Side-chain swaps in a minibinder against a Carnobacteriaceae acylphosphatase

The site on this acylphosphatase from Carnobacteriaceae poses two chemical problems at once. A helix near the N-terminus presents phenylalanine, isoleucine and leucine side chains that need a nonpolar cover, while a loop and strand near the C-terminus present charges and backbone groups that need polar partners. A three-helix minibinder of 76 residues has to serve both. Nothing here has been tested at the bench, and all structures and effects on binding are model predictions.

Target sequence: MNNFFSQIKSLFNGDSQKEVAPVSSSTTTPMNEPTNLNVKKVRLIVEGRVQGVGFRYTTKQVADRIGVYGIVRNENDGSVYIEVNGDPKKVDDFIEEIRHSPSPSGKVDHVTLEEDASIEERVKFSITN

Starting binder sequence: SRRRRLRRLLERLIDLAADLGYGITKKEEEEMERMADRHAAEAPEERYERVMQTMRNMIREYERQVKELEAAEANQ

Structure prediction before any mutation:
Amino acid sequence: MNNFFSQIKSLFNGDSQKEVAPVSSSTTTPMNEPTNLNVKKVRLIVEGRVQGVGFRYTTKQVADRIGVYGIVRNENDGSVYIEVNGDPKKVDDFIEEIRHSPSPSGKVDHVTLEEDASIEERVKFSITN
Amino acid sequence: SRRRRLRRLLERLIDLAADLGYGITKKEEEEMERMADRHAAEAPEERYERVMQTMRNMIREYERQVKELEAAEANQ
Repeated sequence: MNNFFSQIKSLFNGDSQKEVAPVSSSTTTPMNEPTNLNVKKVRLIVEGRVQGVGFRYTTKQVADRIGVYGIVRNENDGSVYIEVNGDPKKVDDFIEEIRHSPSPSGKVDHVTLEEDASIEERVKFSITN
Repeated sequence: SRRRRLRRLLERLIDLAADLGYGITKKEEEEMERMADRHAAEAPEERYERVMQTMRNMIREYERQVKELEAAEANQ
């Protein structure tokens, strides 16, 4: 199960829709244009006692409860990396929860924040490693 | 309808895949939805049913994996 998107594409390719003309999708505005449509996109780098303490799992629980999307993963330097997208107020609420550690066993010492329009907009919040 | 039934399975699979750590983008979701809609509209009945059954099998396997993953994550 190395690539979910590819598995789904392969599942439907048995339809042999190779003759489908590019009827419209290329004429619509690309979705990777500026993200000023009320979606806030932020990168967080979280430092502290944040690995091995349920931090990623509880971060996902917080994101799902608030209704924001993105990814969370451990980094080799001991920090936790987060990308989050969503309604600006909800993203701000999420960031505040992270600052106070969503994990009772964890401790957040510092959070580096960066708004970044290049972050891919996601539809769920996922632990990616 | 075929479209609604196929969309329901796809939406369930996307939720499960996200829980397994696939960072699914909005562009990917929209493309998969278009593919599912086209399949539901155009596929012969037997191909449609085979895809539906394959997706049910994938859902069952992904649900098993998510349960194992959630138990492991709760202990960290």

Each step makes one or more swaps in the template, the best binder so far, and is compared with it. Swaps always refer to the binder, and target residues are labelled as such.

Step 1. A18T lowers predicted affinity. In helix 1, A18 rests against target K124 and makes a backbone hydrogen bond to target S126, whereas threonine only grazes them. The binder shifts, its I24 comes away from target V123, and the backbone hydrogen bonds from I24 to target V123 and from K26 to target E121 are lost. A β-branched side chain is probably too wide for this close approach. The template keeps A18.

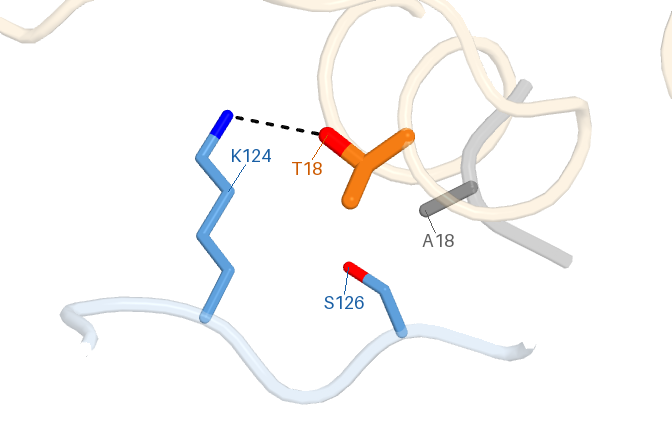
A18T beside target K124 and S126, with the old side chain in gray, the new one in orange and target residues in blue. In every panel, a dashed line is a polar contact in that particular model; a bond that most other predictions lack is treated as absent in the text.

Step 2. Q76N outperforms the template in silico. The C-terminal glutamine pairs its backbone with target G54 and hydrogen-bonds to target R56. Asparagine, one methylene shorter, holds no persistent target contact in this model, so the contacts do not explain the gain. N76 is carried forward.

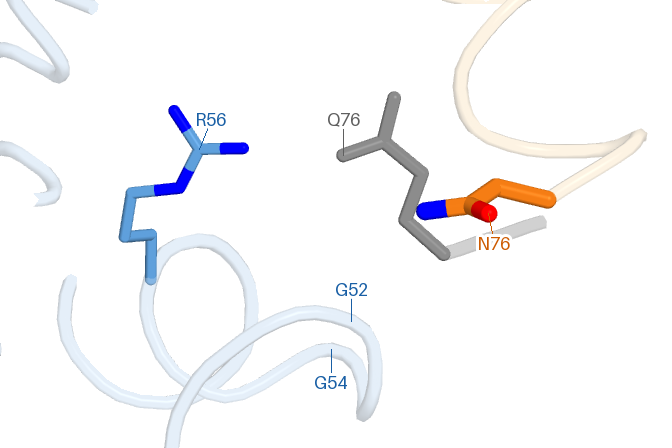
Q76N with target G52, G54 and R56.

Step 3. With A18F/K26L/R38M/E42N, predicted affinity decreases sharply, and no reliable binding mode emerges. Phenylalanine puts a ring where alanine sits against target K124. Leucine cannot form the salt bridge that K26, in helix 2, makes with target E121, while R38 and E42 have no lasting contacts to lose. Crowding at position 18 would fit step 1, but no swap is isolated. None is kept.

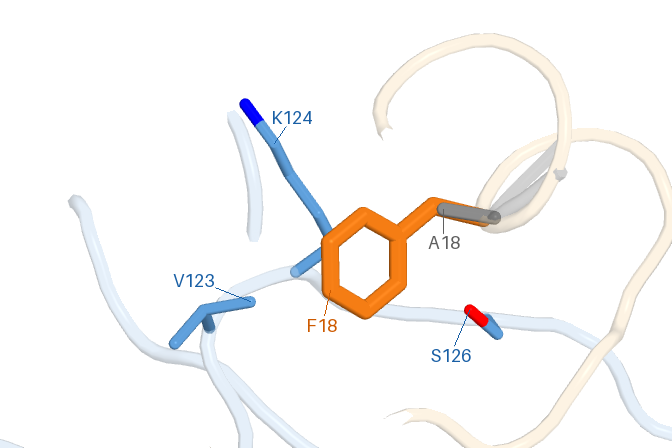
A18F, laid onto the template's pose, with target V123, K124 and S126.

Step 4. D15E is computed to be unfavorable. D15, in helix 1, forms a salt bridge with target K124, and glutamate merely lies against that lysine. Since the charge is unchanged, the extra methylene likely carries the carboxylate out of pairing position. The template retains D15.

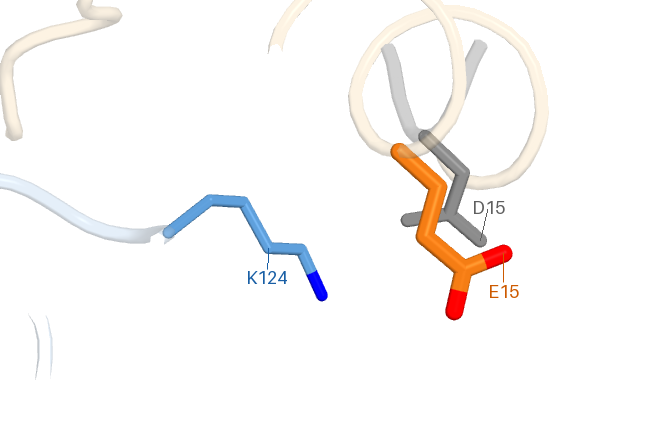
D15E with target K124.

Step 5. L13R/E28A/E29K/R38L underperforms badly in silico, leaving the binder without a dependable placement. In the template, L13 of helix 1 contacts target F4, and E28 and E29 of helix 2 contact target F5 and V123, respectively. Arginine at 13 would bring a charge into a nonpolar contact, a plausible cost that cannot be separated from the shortening at 28 or the charge reversal at 29. The set is discarded.

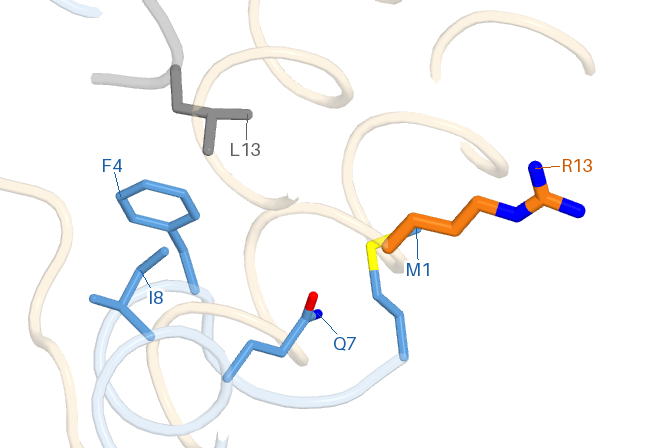
L13R, superimposed on the template's pose, with target M1, F4, Q7 and I8.

Step 6. For A18R/E28S/A43F/M55L, predicted affinity is much lower, and the model cannot place the binder with confidence. Arginine brings bulk and a like charge next to target K124, and serine has less reach than E28 toward target F5. Leucine replaces the flexible helix 3 methionine that touches target L11, while the loop residue A43 has no regular target partner. Any of these could contribute, and the template stands.

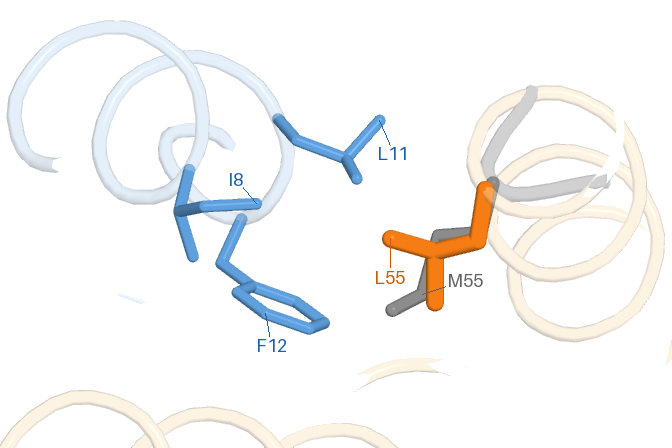
M55L, laid onto the template's pose, with target I8, L11 and F12.

Step 7. I14L/D15G/A18K/E28R is computed to be strongly unfavorable, with no trustworthy complex. I14 normally touches target F4 and K124, and E28 touches target F5. Glycine at 15 removes the acid that pairs with target K124, while lysine at 18 adds a positive charge beside it. Together these may make helix 1 a poor neighbor for that lysine, although the individual effects are unresolved. The swaps are dropped.

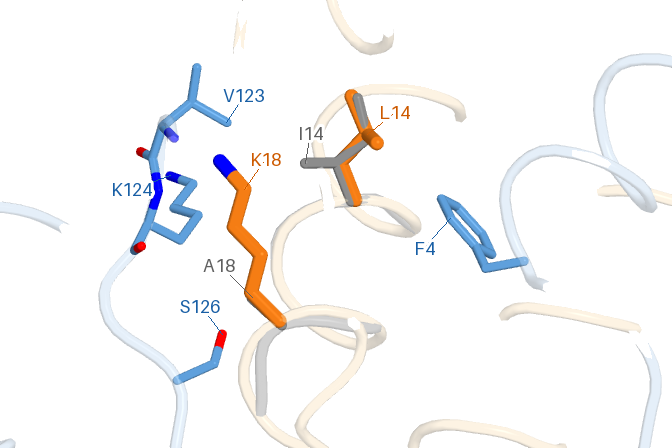
I14L and A18K, overlaid on the template's pose, with target F4, V123, K124 and S126.

Step 8. A18I/I24A/E28G/E31D causes a large decrease in predicted affinity. The binder adopts a different pose, in which I18 meets target R56 and I127 instead of K124 and S126. The loop residue 24 loses its packing on target F4 and V123 and its backbone bond to the latter, and positions 28 and 31 leave target F5. Added bulk at 18 and reduced nonpolar surface elsewhere may both undermine the original arrangement. The template is unchanged.

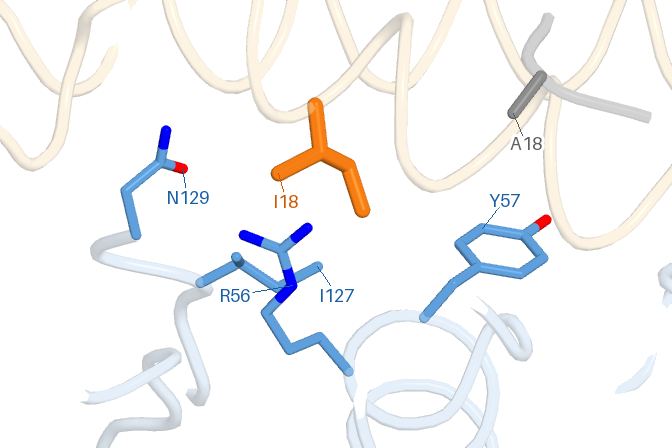
A18I, with the old binder laid onto the new pose, near target R56, Y57, I127 and N129.

Step 9. Predicted affinity is far lower for L13F/D19Y/E28R/V51M, whose position on the target is uncertain. Tyrosine removes the acid through which D19, in helix 1, pairs with target K60. The other swaps enlarge side chains already in contact: L13 with target F4, E28 with target F5, and V51 of helix 3 with target L11 and F12. Lost charge pairing and overpacking are both possible causes. Nothing is carried forward.

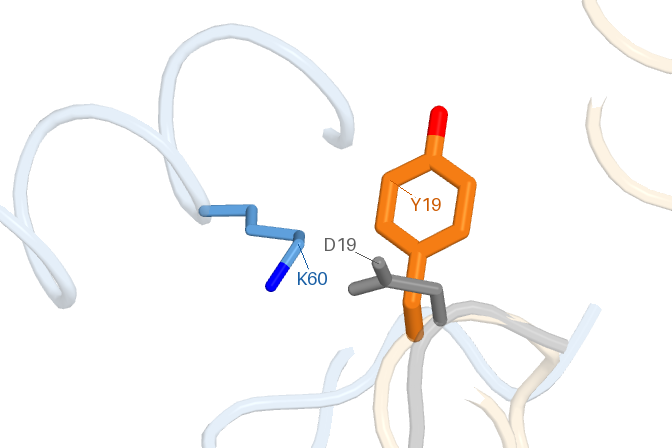
D19Y, laid onto the template's pose, with target K60.

Step 10. A18S/K26V/H39F/E73D increases predicted affinity. Serine preserves alanine's contacts with target K124 and S126, consistent with a need for a small residue. V26 gives up the salt bridge to target E121 and the contact with target V123, but still packs and pairs its backbone with target E121. F39 replaces histidine against target F12, offering a more hydrophobic ring. In helix 3, E73 by now only brushes target Y57 and I127, and D73 has no stable contact. Elsewhere, D19 gains a salt bridge to target K124 and M55 reaches target F12. The credit cannot be divided, and all four swaps enter the template.

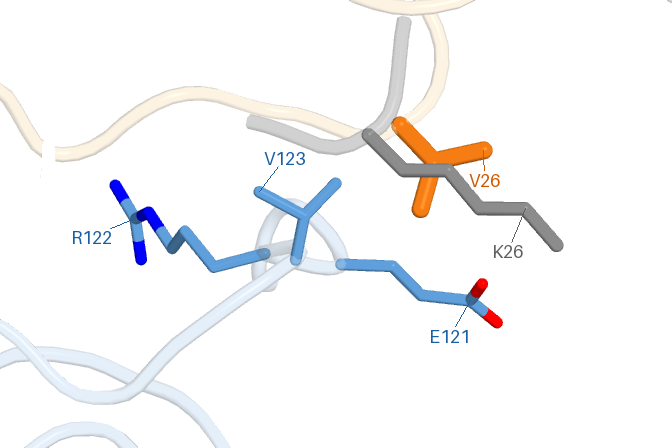
K26V with target E121, R122 and V123.

Step 11. E30D/E31V/R38S/M58V leaves predicted affinity essentially unchanged. Position 30 has no sustained contact either way, and V31 lies on target F5 as glutamate does. S38 loses a salt bridge that R38 makes to target E19 in this template. In helix 3, V58 loses methionine's contact with target Q7, and the Y62 hydrogen bond to target Q7 also disappears. These interactions may be worth little, or the effects may cancel. The template stays as it is.

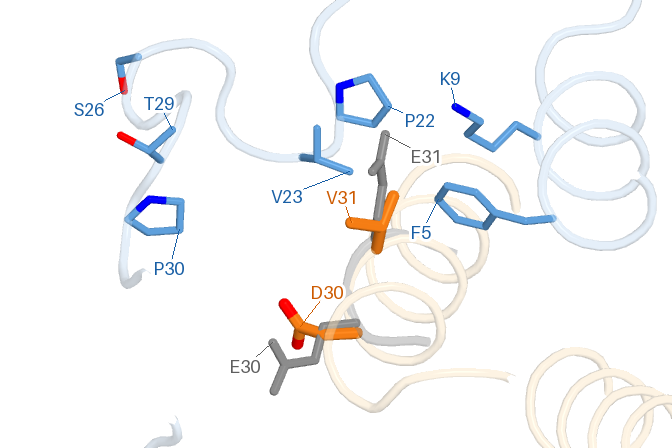
E31V and E30D with nearby target residues, including F5 and K9.

Step 12. E29A is computed to be favorable. Glutamate leans on target V123, which alanine scarcely reaches, and binder Y62 loses its hydrogen bond to target Q7. The contacts thus offer no direct explanation. Removing a carboxylate from beside a nonpolar side chain may help, as may alanine's preference for helices. A29 joins the template.

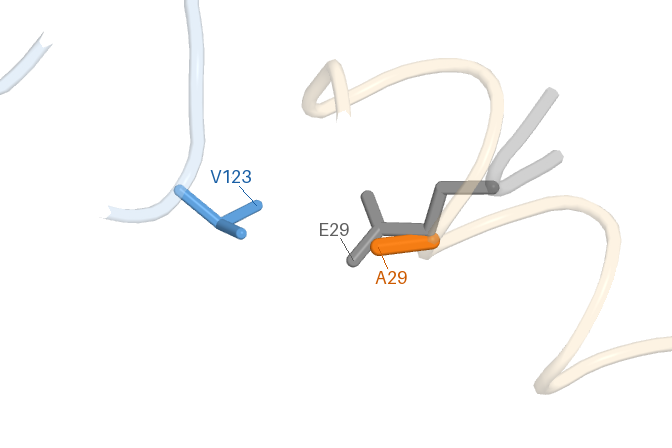
E29A with target V123.

Step 13. With R8M/L69K, predicted affinity is higher. Position 8, in helix 1, makes no consistent target contact as either residue. L69 in helix 3 makes none either, but lysine hydrogen-bonds to the backbone of target I127, and binder D73 now settles against that residue. A long hydrogen-bond donor plausibly secures this end of the helix, though R8M may also contribute. Both swaps are kept.

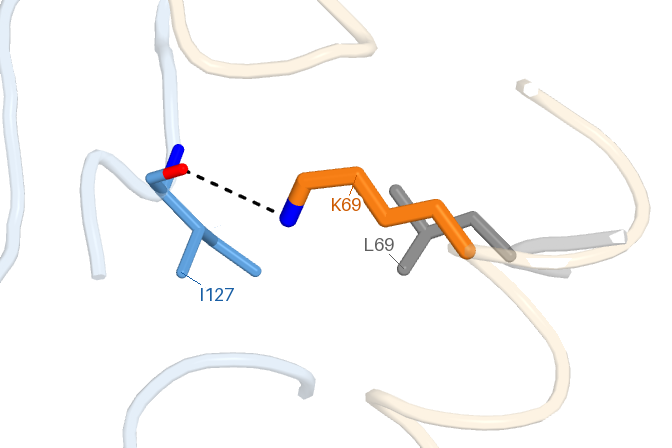
L69K with target I127.

Step 14. D19Y underperforms the template by a wide margin in silico. D19 forms salt bridges with target K60 and K124, despite the like charge of target D64 nearby. Tyrosine only packs on target K60, and binder K69 and D73 both lose hold of target I127. This isolated swap suggests that a compact acid between the lysines is worth more than aromatic surface, and that D19Y could have contributed to the outcome of step 9. D19 remains.

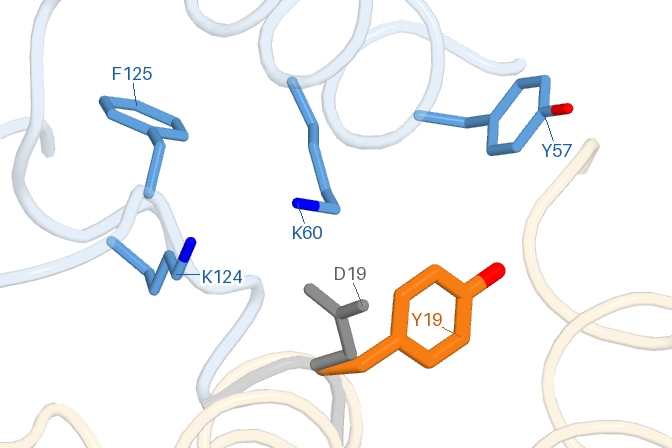
D19Y with target Y57, K60, K124 and F125.

Step 15. Predicted affinity decreases steeply with M35D/M55K. M35 in helix 2 covers target K9 and F12, and aspartate retains only the latter. K55 still touches target L11 and F12, so both new charges lie against nonpolar side chains, where shedding water is probably costly. Binder L10, I14 and D19 lose their packing on target I8, F4 and K124, respectively. A new salt bridge from E31 to target K9 and a contact from I24 to target F5 do not appear to compensate. Both methionines are retained.

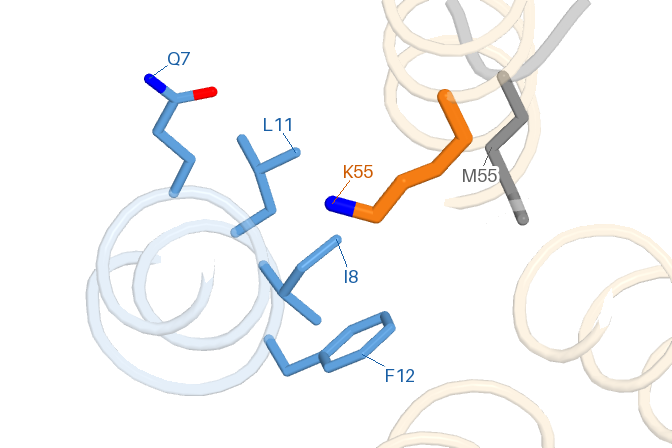
M55K with target Q7, I8, L11 and F12.

Step 16. G23Y is computed to be highly unfavorable and yields no credible docked structure. G23 lies in the loop between helices 1 and 2, in light contact with target I71, R122 and S126, just before the backbone pairing of I24 with target V123. Tyrosine may not fit there, or the loop may need a conformation that only glycine adopts readily. The template keeps G23.

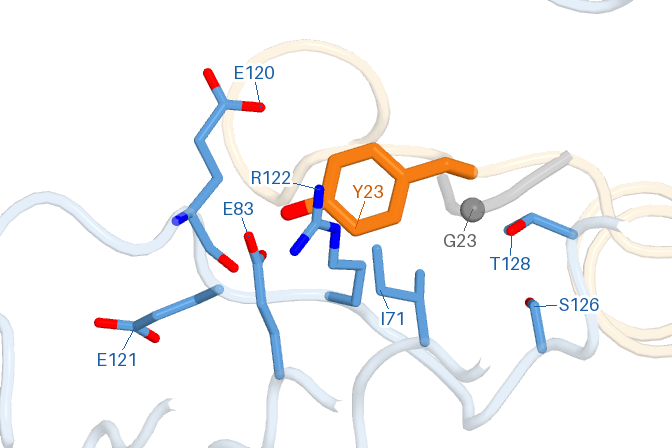
G23Y, laid onto the template's pose, with target residues including I71, R122 and S126.

The best design is the template from step 13, which carries R8M/A18S/K26V/E29A/H39F/L69K/E73D/Q76N. Its predicted affinity is far higher than that of the starting binder, and its interface is modelled with confidence. In this model, Y62 again hydrogen-bonds to target Q7, and N76 pairs its backbone with target V53 and G54.

Final binder sequence: SRRRRLRMLLERLIDLASDLGYGITVKEAEEMERMADRFAAEAPEERYERVMQTMRNMIREYERQVKEKEAADANN

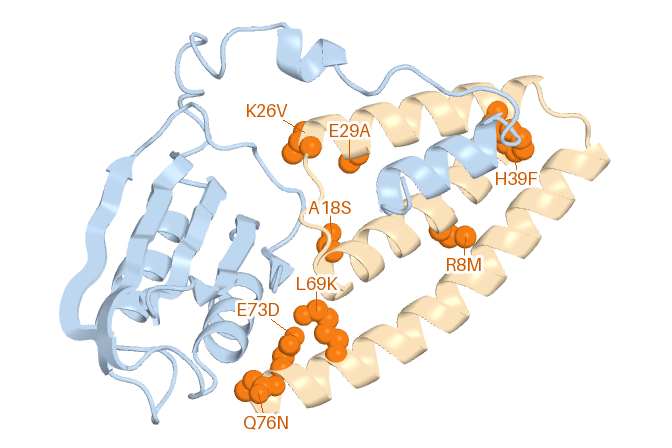
The final complex, with the target in pale blue, the binder in pale orange and side chains that differ from the start as orange spheres.

The predictions favor a nonpolar cover for the target's N-terminal helix. Binder L13, I14, A17, Y22, I24, M32 and Y62 surround target F4, while L6, M35, A36, F39, V51 and M55 gather at target F12. Many of these are never varied alone, so their importance is inferred from the structure. Charges at 35 and 55, tried together, are strongly disfavored.

Along the target's C-terminal loop and strand, the predictions favor a close fit: alanine or serine at binder position 18 and glycine at 23, with the backbones of 24 and 26 paired to target V123 and E121. Aspartate is preferred at 15, for target K124, and at 19, for target K60 and K124. Alanine at 29 and asparagine at 76 each help for unclear reasons, and lysine at 69, reaching the backbone of target I127, accompanies a computed gain. The changes to avoid are branching or bulk at 18, a large ring at 23, a longer acid at 15 and an aromatic residue in place of the acid at 19.